# Designing a minibinder for a calcineurin-like phosphoesterase

The target is a calcineurin-like phosphoesterase domain-containing protein from Bacillota, possibly just one domain of it. Its binding site combines largely hydrophobic strands with neighboring loops, a short helical stretch and both ends of the chain.

The target sequence: MIFLQNDFYAADNIAICGCRGWVCPGSDEFTQHDNKIYEREMLRLEFSLSAAEKMGFERIVGMMHYPPTNDRMQNSGFTELFSKYKVEKVVYGHLHGKDGYKNGLKGVMNGVEYYLTSLDYLQCKPLQII

The starting binder, 80 residues long: RERRVPFEIPVRLSYRGDELRIRVEFFDDNRRLVREFVLPRDDADDDASIFLFRFDGDFTLIIKTPDRIWVLTVDPRDDQ

This is the structural model for those sequences.
């Protein structure tokens, strides 16, 4: 079992980078406390991505628990970081149920492809991303 | 840097006709959960590797063959 915190995991020639994430700015009821957590999670993701780049990985898959955007699919510090480091694919969870799935970014944003991979969304079938 | 080397989990691969079956055991704080997944066989070469990543209460399962990556996020507390 792997915990990604400020680092990456090498899966052959692909680096797995990520952070837990948090709610993004622009969400309803977004507080100053949420912003502290959000900014801390951005730093954790940046350390993870920069560690993989420093080791010479050219192919990076991103992983988060929380969605990388708010429910209006606006750019966030997370999506900016993924684009900056030319991350190929990003997977995330957290969102469940039919009404929850609508709130997650899916498809390409700024050259990065985003996938919701929660079990109920995928109907218990692993999703091929590469 | 607070984490040590990644941990591996119990995984079994088996072939059945055109299928690759993957059996994974998840341990949470409360119990063992066993899940089986089925992939098309021609996507599962001899060198399939399986990785389990944890954030909060969820596990993200990565299944890697030489040319392909499959992903699924599982909550071990979910009995579905």
């Amino acid at each position: 079992m792997i915990f990604l915190q400020n680092d990456f995991y090498a899966a052959d020639n692909i680096a797995i980078c990520g952070c837990r994430g948090w709610v993004c700015p622009g969400s309803d009821e977004f507080t100053q406390h949420d912003n502290k957590i959000y900014e801390r999670e951005m730093l954790r993701l940046e350390f993870s991505l920069s560690a993989a780049e420093k080791m010479g990985f050219e192919r990076i898959v991103g992983m988060m628990h929380y969605p990388p955007t708010n429910d209006r699919m606006q750019n966030s510090g997370f999506t900016e970081l993924f684009s900056k480091y030319k991350v190929e694919k990003v997977v995330y969870g957290h969102l469940h149920g039919k009404d929850g799935y609508k709130n997650g970014l899916k498809g390409v944003m700024n050259g990065v492809e985003y996938y919701l991979t929660s079990l109920d969304y995928l109907q218990c079938k692993p999703l091929q991303i590469i | 840097r607070e984490r040590r080397v990644p941990f591996e989990i119990p995984v079994r691969l088996s072939y059945r006709g055109d299928e690759l079956r993957i059996r994974v055991e998840f341990f949470d704080d409360n119990r063992r959960l066993v899940r089986e997944f089925v992939l098309p066989r021609d996507d599962a070469d001899d060198d399939a590797s399986i990785f389990l990543f944890r954030f909060d209460g969820d596990f993200t399962l990565i299944i890697k063959t030489p040319d392909r990556i499959w992903v699924l996020t599982v909550d071990p507390r979910d009995d579905q």

Computation, not measurement, supplies every structure here and every verdict on whether binding rises, falls or holds steady. Each variant makes three substitutions in the parent sequence, meaning the best binder so far, so no substitution is tested alone.

## Strand 4 and the target's N-terminal region

What does R3P+P6I+F51L do to the starting binder? Predicted affinity is about the same, and the parent sequence stays. On binder strand 4, F51 lies against target I2, Y9 and A11, and the smaller leucine keeps the first two, suggesting that the A11 contact is dispensable. Both loop substitutions sit at or beyond the interface's edge.

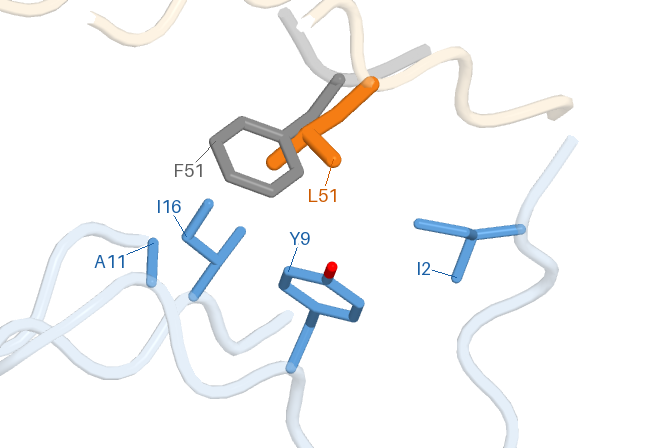
F51L near target I2, Y9, A11 and I16, with the old side chain gray, the new one orange and target residues blue. Dashes in these pictures mark polar contacts in a single prediction; the text counts only contacts that most of the models share.

How does F7W+E8D+F55I fare? It is roughly level by the score and is not kept. Binder F55 spans target L4, C19, R20, M63 and H65, while isoleucine reaches only R20 and M63. Binder D56 picks up target H65, perhaps compensating, and the new W7 still meets target M1.

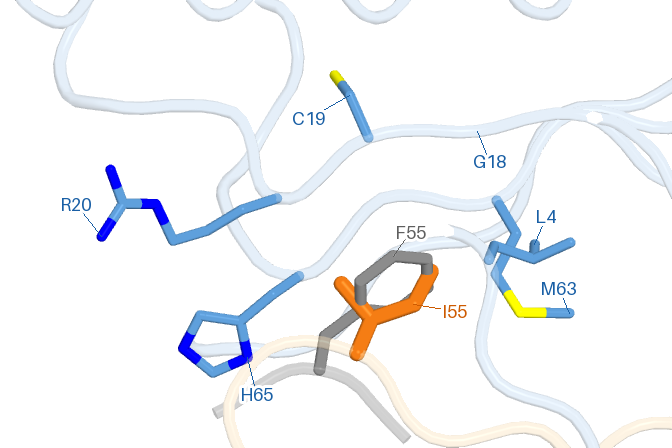
F55I beside target L4, G18, C19, R20, M63 and H65.

What about I9V+F53M+L72Y? Predicted affinity is far lower, and the binder cannot be placed reliably. In the parent sequence, F53 nestles among target I2, L4, Y9, I16 and M63, and L72 meets target L119, L122 and P126. Losing a rigid ring at one site or adding one at the other may spoil the fit.

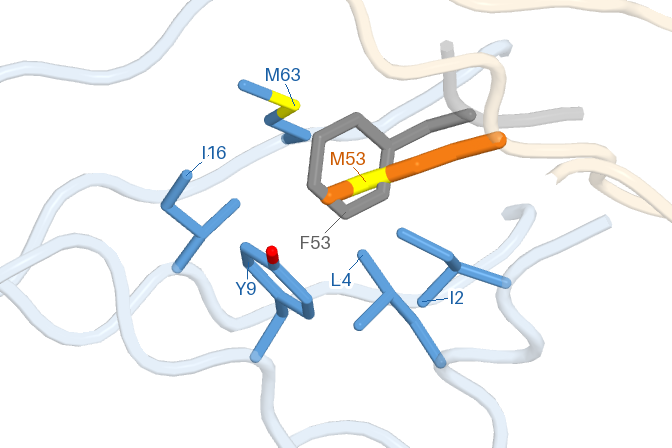
F53M among target I2, L4, Y9, I16 and M63.

What happens with F7L+R54F+V74L? The modelled interaction hardly changes, so the parent sequence stands. Binder L7 adds a backbone hydrogen bond to target M1 and a contact with F3. Phenylalanine at binder position 54 covers target M1 and F3 as arginine does and keeps the backbone bond to I2, so positive charge seems unnecessary there.

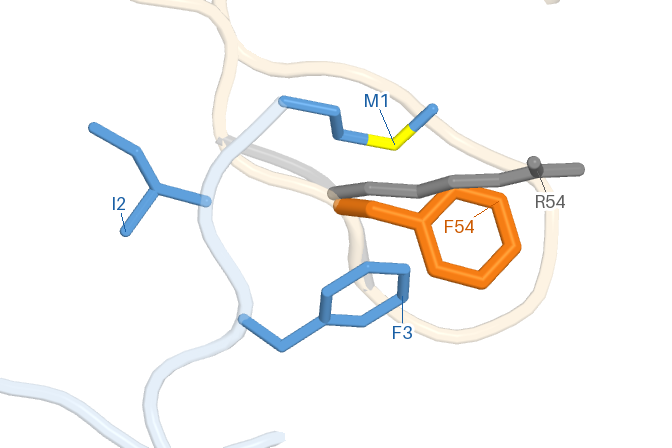
R54F alongside target M1, I2 and F3.

## Strand 6 and the target's C-terminal region

Where does F7L+E8Y+R68Q land? Predicted affinity is essentially unchanged, and nothing carries forward. Binder R68 only grazes target Q128 and I130, whereas glutamine settles against Q128. This time binder L7 has no lasting contact, nor does Y8, hinting that their loop holds the target loosely.

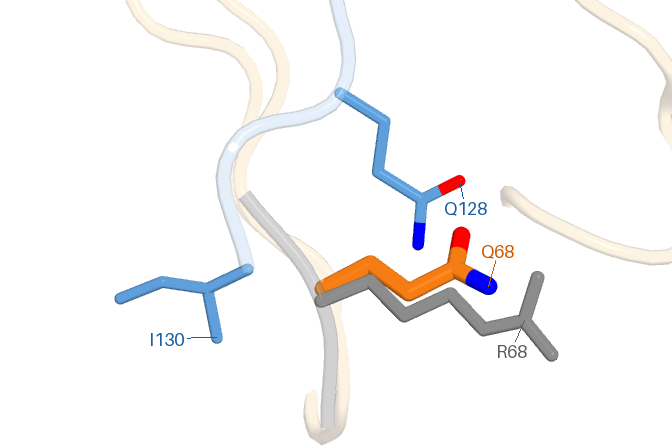
R68Q near target Q128 and I130.

What comes of L52V+L72I+T73Q? The modelled interaction gets much stronger, and this variant becomes the parent sequence. Binder T73 hydrogen-bonds to target T117. The longer glutamine instead bonds to target H65 and the backbone of H94 and touches G93, while preserving backbone pairing with T117 and L119.

Next door, binder I72 retains leucine's contacts and adds target C124 and K125, while V52 simply keeps its backbone bond to target I2. Positions 72 and 73 are therefore the likeliest contributors, one spreading a hydrophobic surface and the other extending an amide toward polar groups.

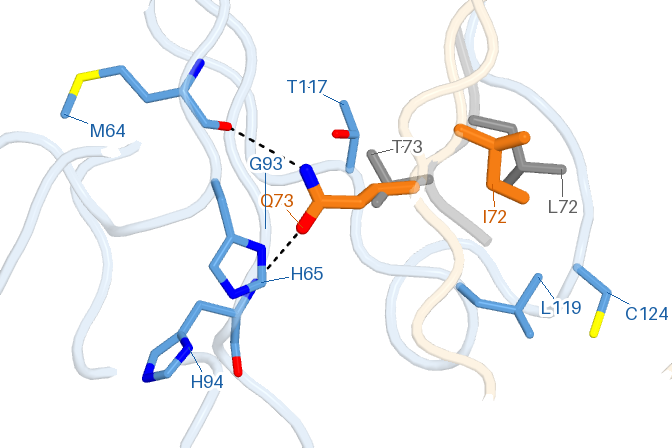
T73Q and L72I with target M64, H65, G93, H94, T117, L119 and C124.

How does E8R+D67G+R68Q compare with this new parent sequence? It is about equal by the score and is set aside. Binder position 8 has no stable contact, position 67 only brushes target I130, and either side chain at 68 rests on target Q128.

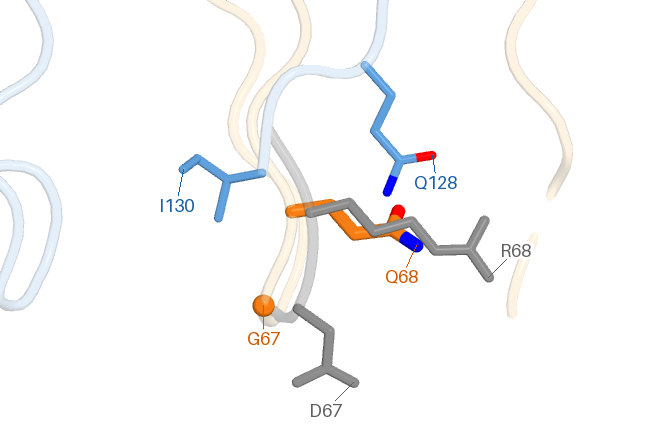
R68Q and D67G beside target Q128 and I130.

And F7M+F55G+I69N? This variant is far inferior by the score, with no dependable model of the complex. Glycine removes the whole ring of binder F55, and asparagine puts a polar amide where I69 lies against target I129 and I130. Giving up two hydrophobic contacts at once is a plausible cause.

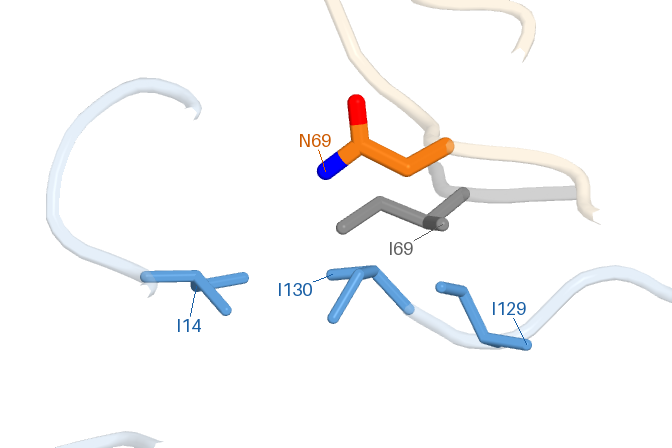
I69N near target I14, I129 and I130.

## Strand 5 and its surroundings

What is the effect of V5A+D58N+D78E? Predicted affinity is higher, and all three substitutions join the parent sequence. In the preceding design, binder D58 merely touches target H65, but the neutral asparagine also hydrogen-bonds to it. Binder E78, one carbon longer than aspartate, now reaches target H96. Either gain could matter.

Meanwhile, binder Q73 releases target H94 and is now modelled bonding to the backbone of target M64 and G93.

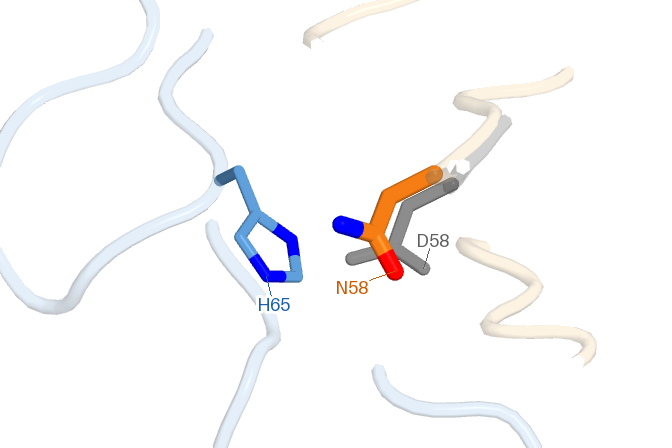
D58N next to target H65.

How does L39F+T65A+I69L turn out? The modelled interaction gets weaker. Binder F39 still meets target P126, L69 still pairs with target I129 and I130, and position 65 stays out of contact. These direct contacts do not explain the drop, although losses elsewhere, including binder F55 against target H65, suggest a subtle shift.

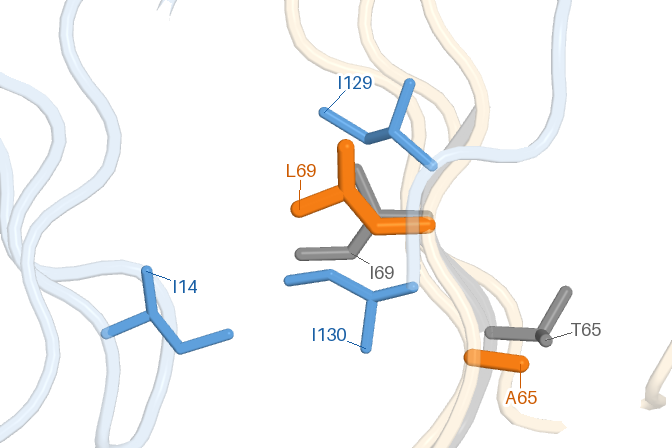
I69L and T65A with target I14, I129 and I130.

What follows from R35A+I62L+V74A? Predicted affinity is much lower. Binder L62 touches target I16 just as isoleucine does, and R35 and V74 only skim target L119 to begin with. The contacts offer no clear reason; two alanines might destabilize the binder's own sheet.

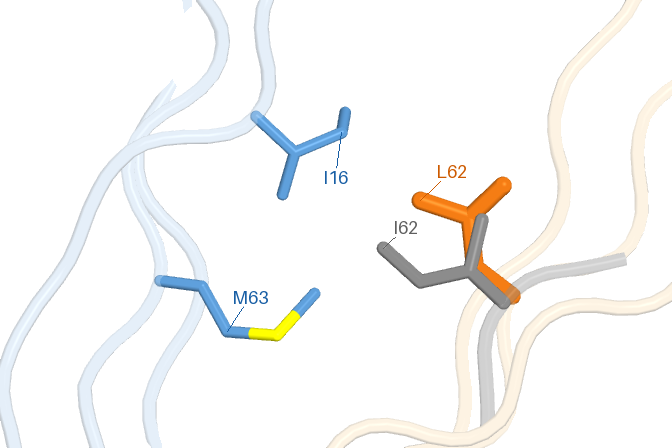
I62L near target I16 and M63.

## Around target L119 and the histidine loops

What does R3Y+I72D+Q73H bring? By the score it is greatly inferior, and its position on the target is uncertain. Aspartate puts a charge where binder I72 meets the nonpolar target L119, L122 and P126, which is probably costly. Histidine may also be unable to reproduce the hydrogen bonds of binder Q73.

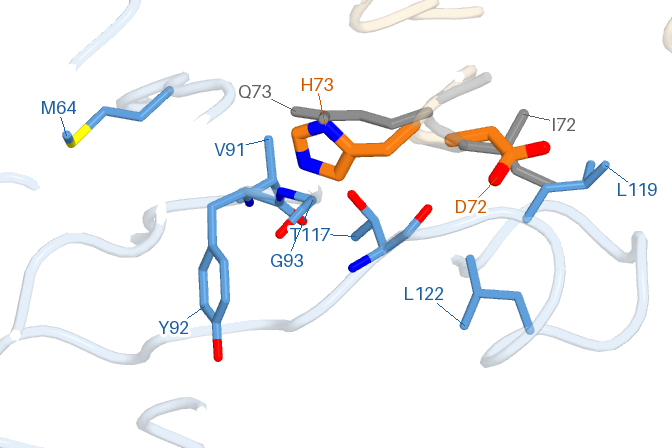
Q73H and I72D, laid onto the earlier design's pose, with target M64, V91, Y92, G93, T117, L119 and L122.

How about F37I+R54Q+V74F? The modelled interaction becomes far weaker. Binder position 37 loses target L119, the new F74 leans on that leucine, and Q54 keeps arginine's contacts. This exchange alone does not account for so large a fall, though moving a bulky ring could disturb the binder's packing.

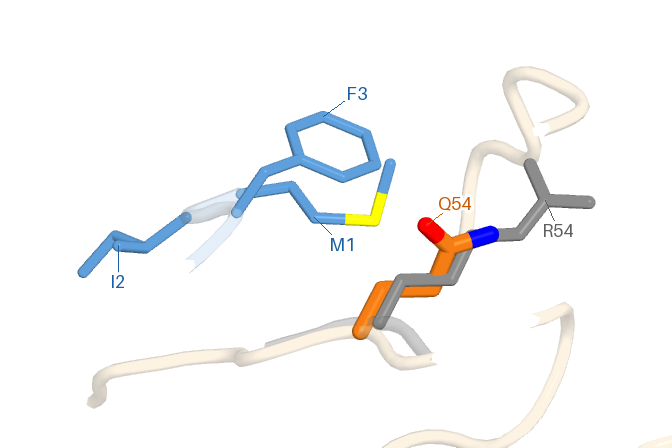
R54Q alongside target M1, I2 and F3.

Where does V24I+T65A+E78D leave the design? Its predicted affinity is lower. Shortened to aspartate, binder residue 78 scarcely reaches target H96, and neighboring D79 loses target L119. That fits a useful role for glutamate's length, but T65A, which makes no contact, also appears in an earlier inferior variant and could act indirectly.

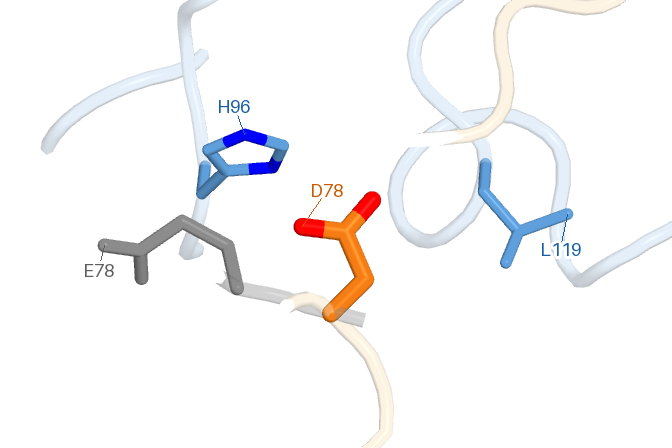
E78D near target H96 and L119.

What results from R35W+I72W+Q73L? Predicted affinity is sharply lower, and no trustworthy bound arrangement emerges. Tryptophan may be too large for the space binder I72 occupies, and leucine cannot make the side-chain hydrogen bonds that link Q73 to target M64 and G93.

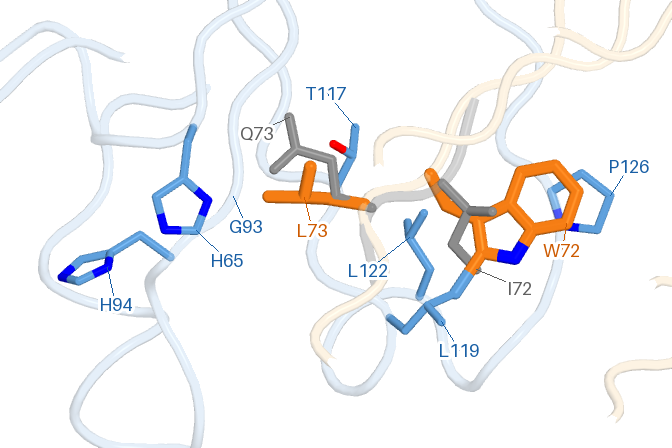
Q73L and I72W with target H65, G93, H94, T117, L119, L122 and P126.

How does L39Y+F55H+I69L perform? It is inferior by the score. Binder Y39 loses target P126, and H55 keeps only target M63 from phenylalanine's broad patch, while L69 preserves its contacts. Since isoleucine at 55 is tolerated in an earlier variant, histidine's polarity may matter more than its reduced reach.

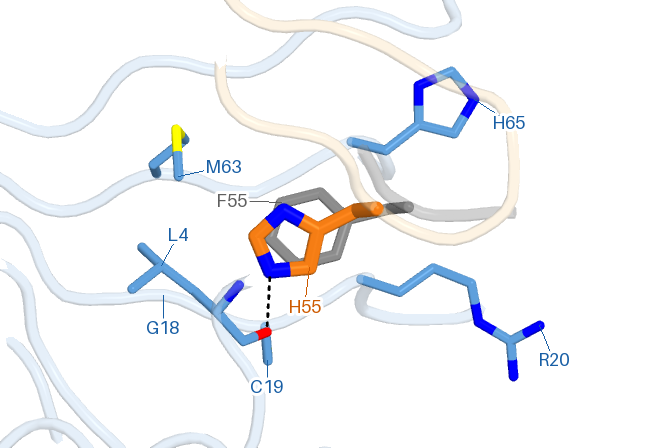
F55H beside target L4, G18, C19, R20, M63 and H65.

## The interface as a whole

The best design combines L52V+L72I+T73Q with V5A+D58N+D78E. Its predicted affinity is far higher than the starting binder's, and its interface is modelled with confidence.

Its sequence: RERRAPFEIPVRLSYRGDELRIRVEFFDDNRRLVREFVLPRDDADDDASIFVFRFDGNFTLIIKTPDRIWVIQVDPREDQ

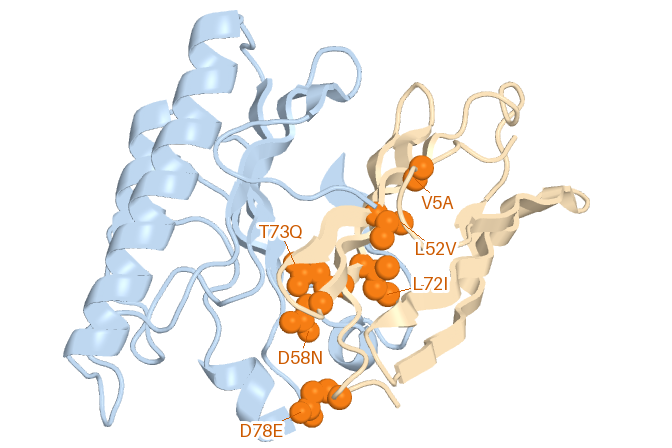
The final complex, with the target pale blue, the binder pale orange and side chains that differ from the start as orange spheres.

The predictions favor a binder that pairs backbones with both ends of the target: strand 4 with target I2, and strand 6 with target T117, L119, L127, I129 and I130. Hydrophobic side chains support this pairing. Binder F53 and F55 cover the patch around target L4 and M63, while I69, W70, V71 and a medium-sized I72 line the C-terminal region, helped by F37 and L39.

Near the target's histidine loops, the predictions favor polar groups with suitable reach: binder Q73 for the target backbone, N58 for target H65 and E78 for target H96. Binder positions 7, 8 and 68 appear forgiving.

Although no substitution is isolated, the computed outcomes argue against charge or large rings at binder position 72, glycine or polar residues at 55 and 69, and replacing F53 or Q73. Even conservative or peripheral substitutions at 62, 65, 69 and 74 deserve care, because predicted affinity can fall while their contacts look intact.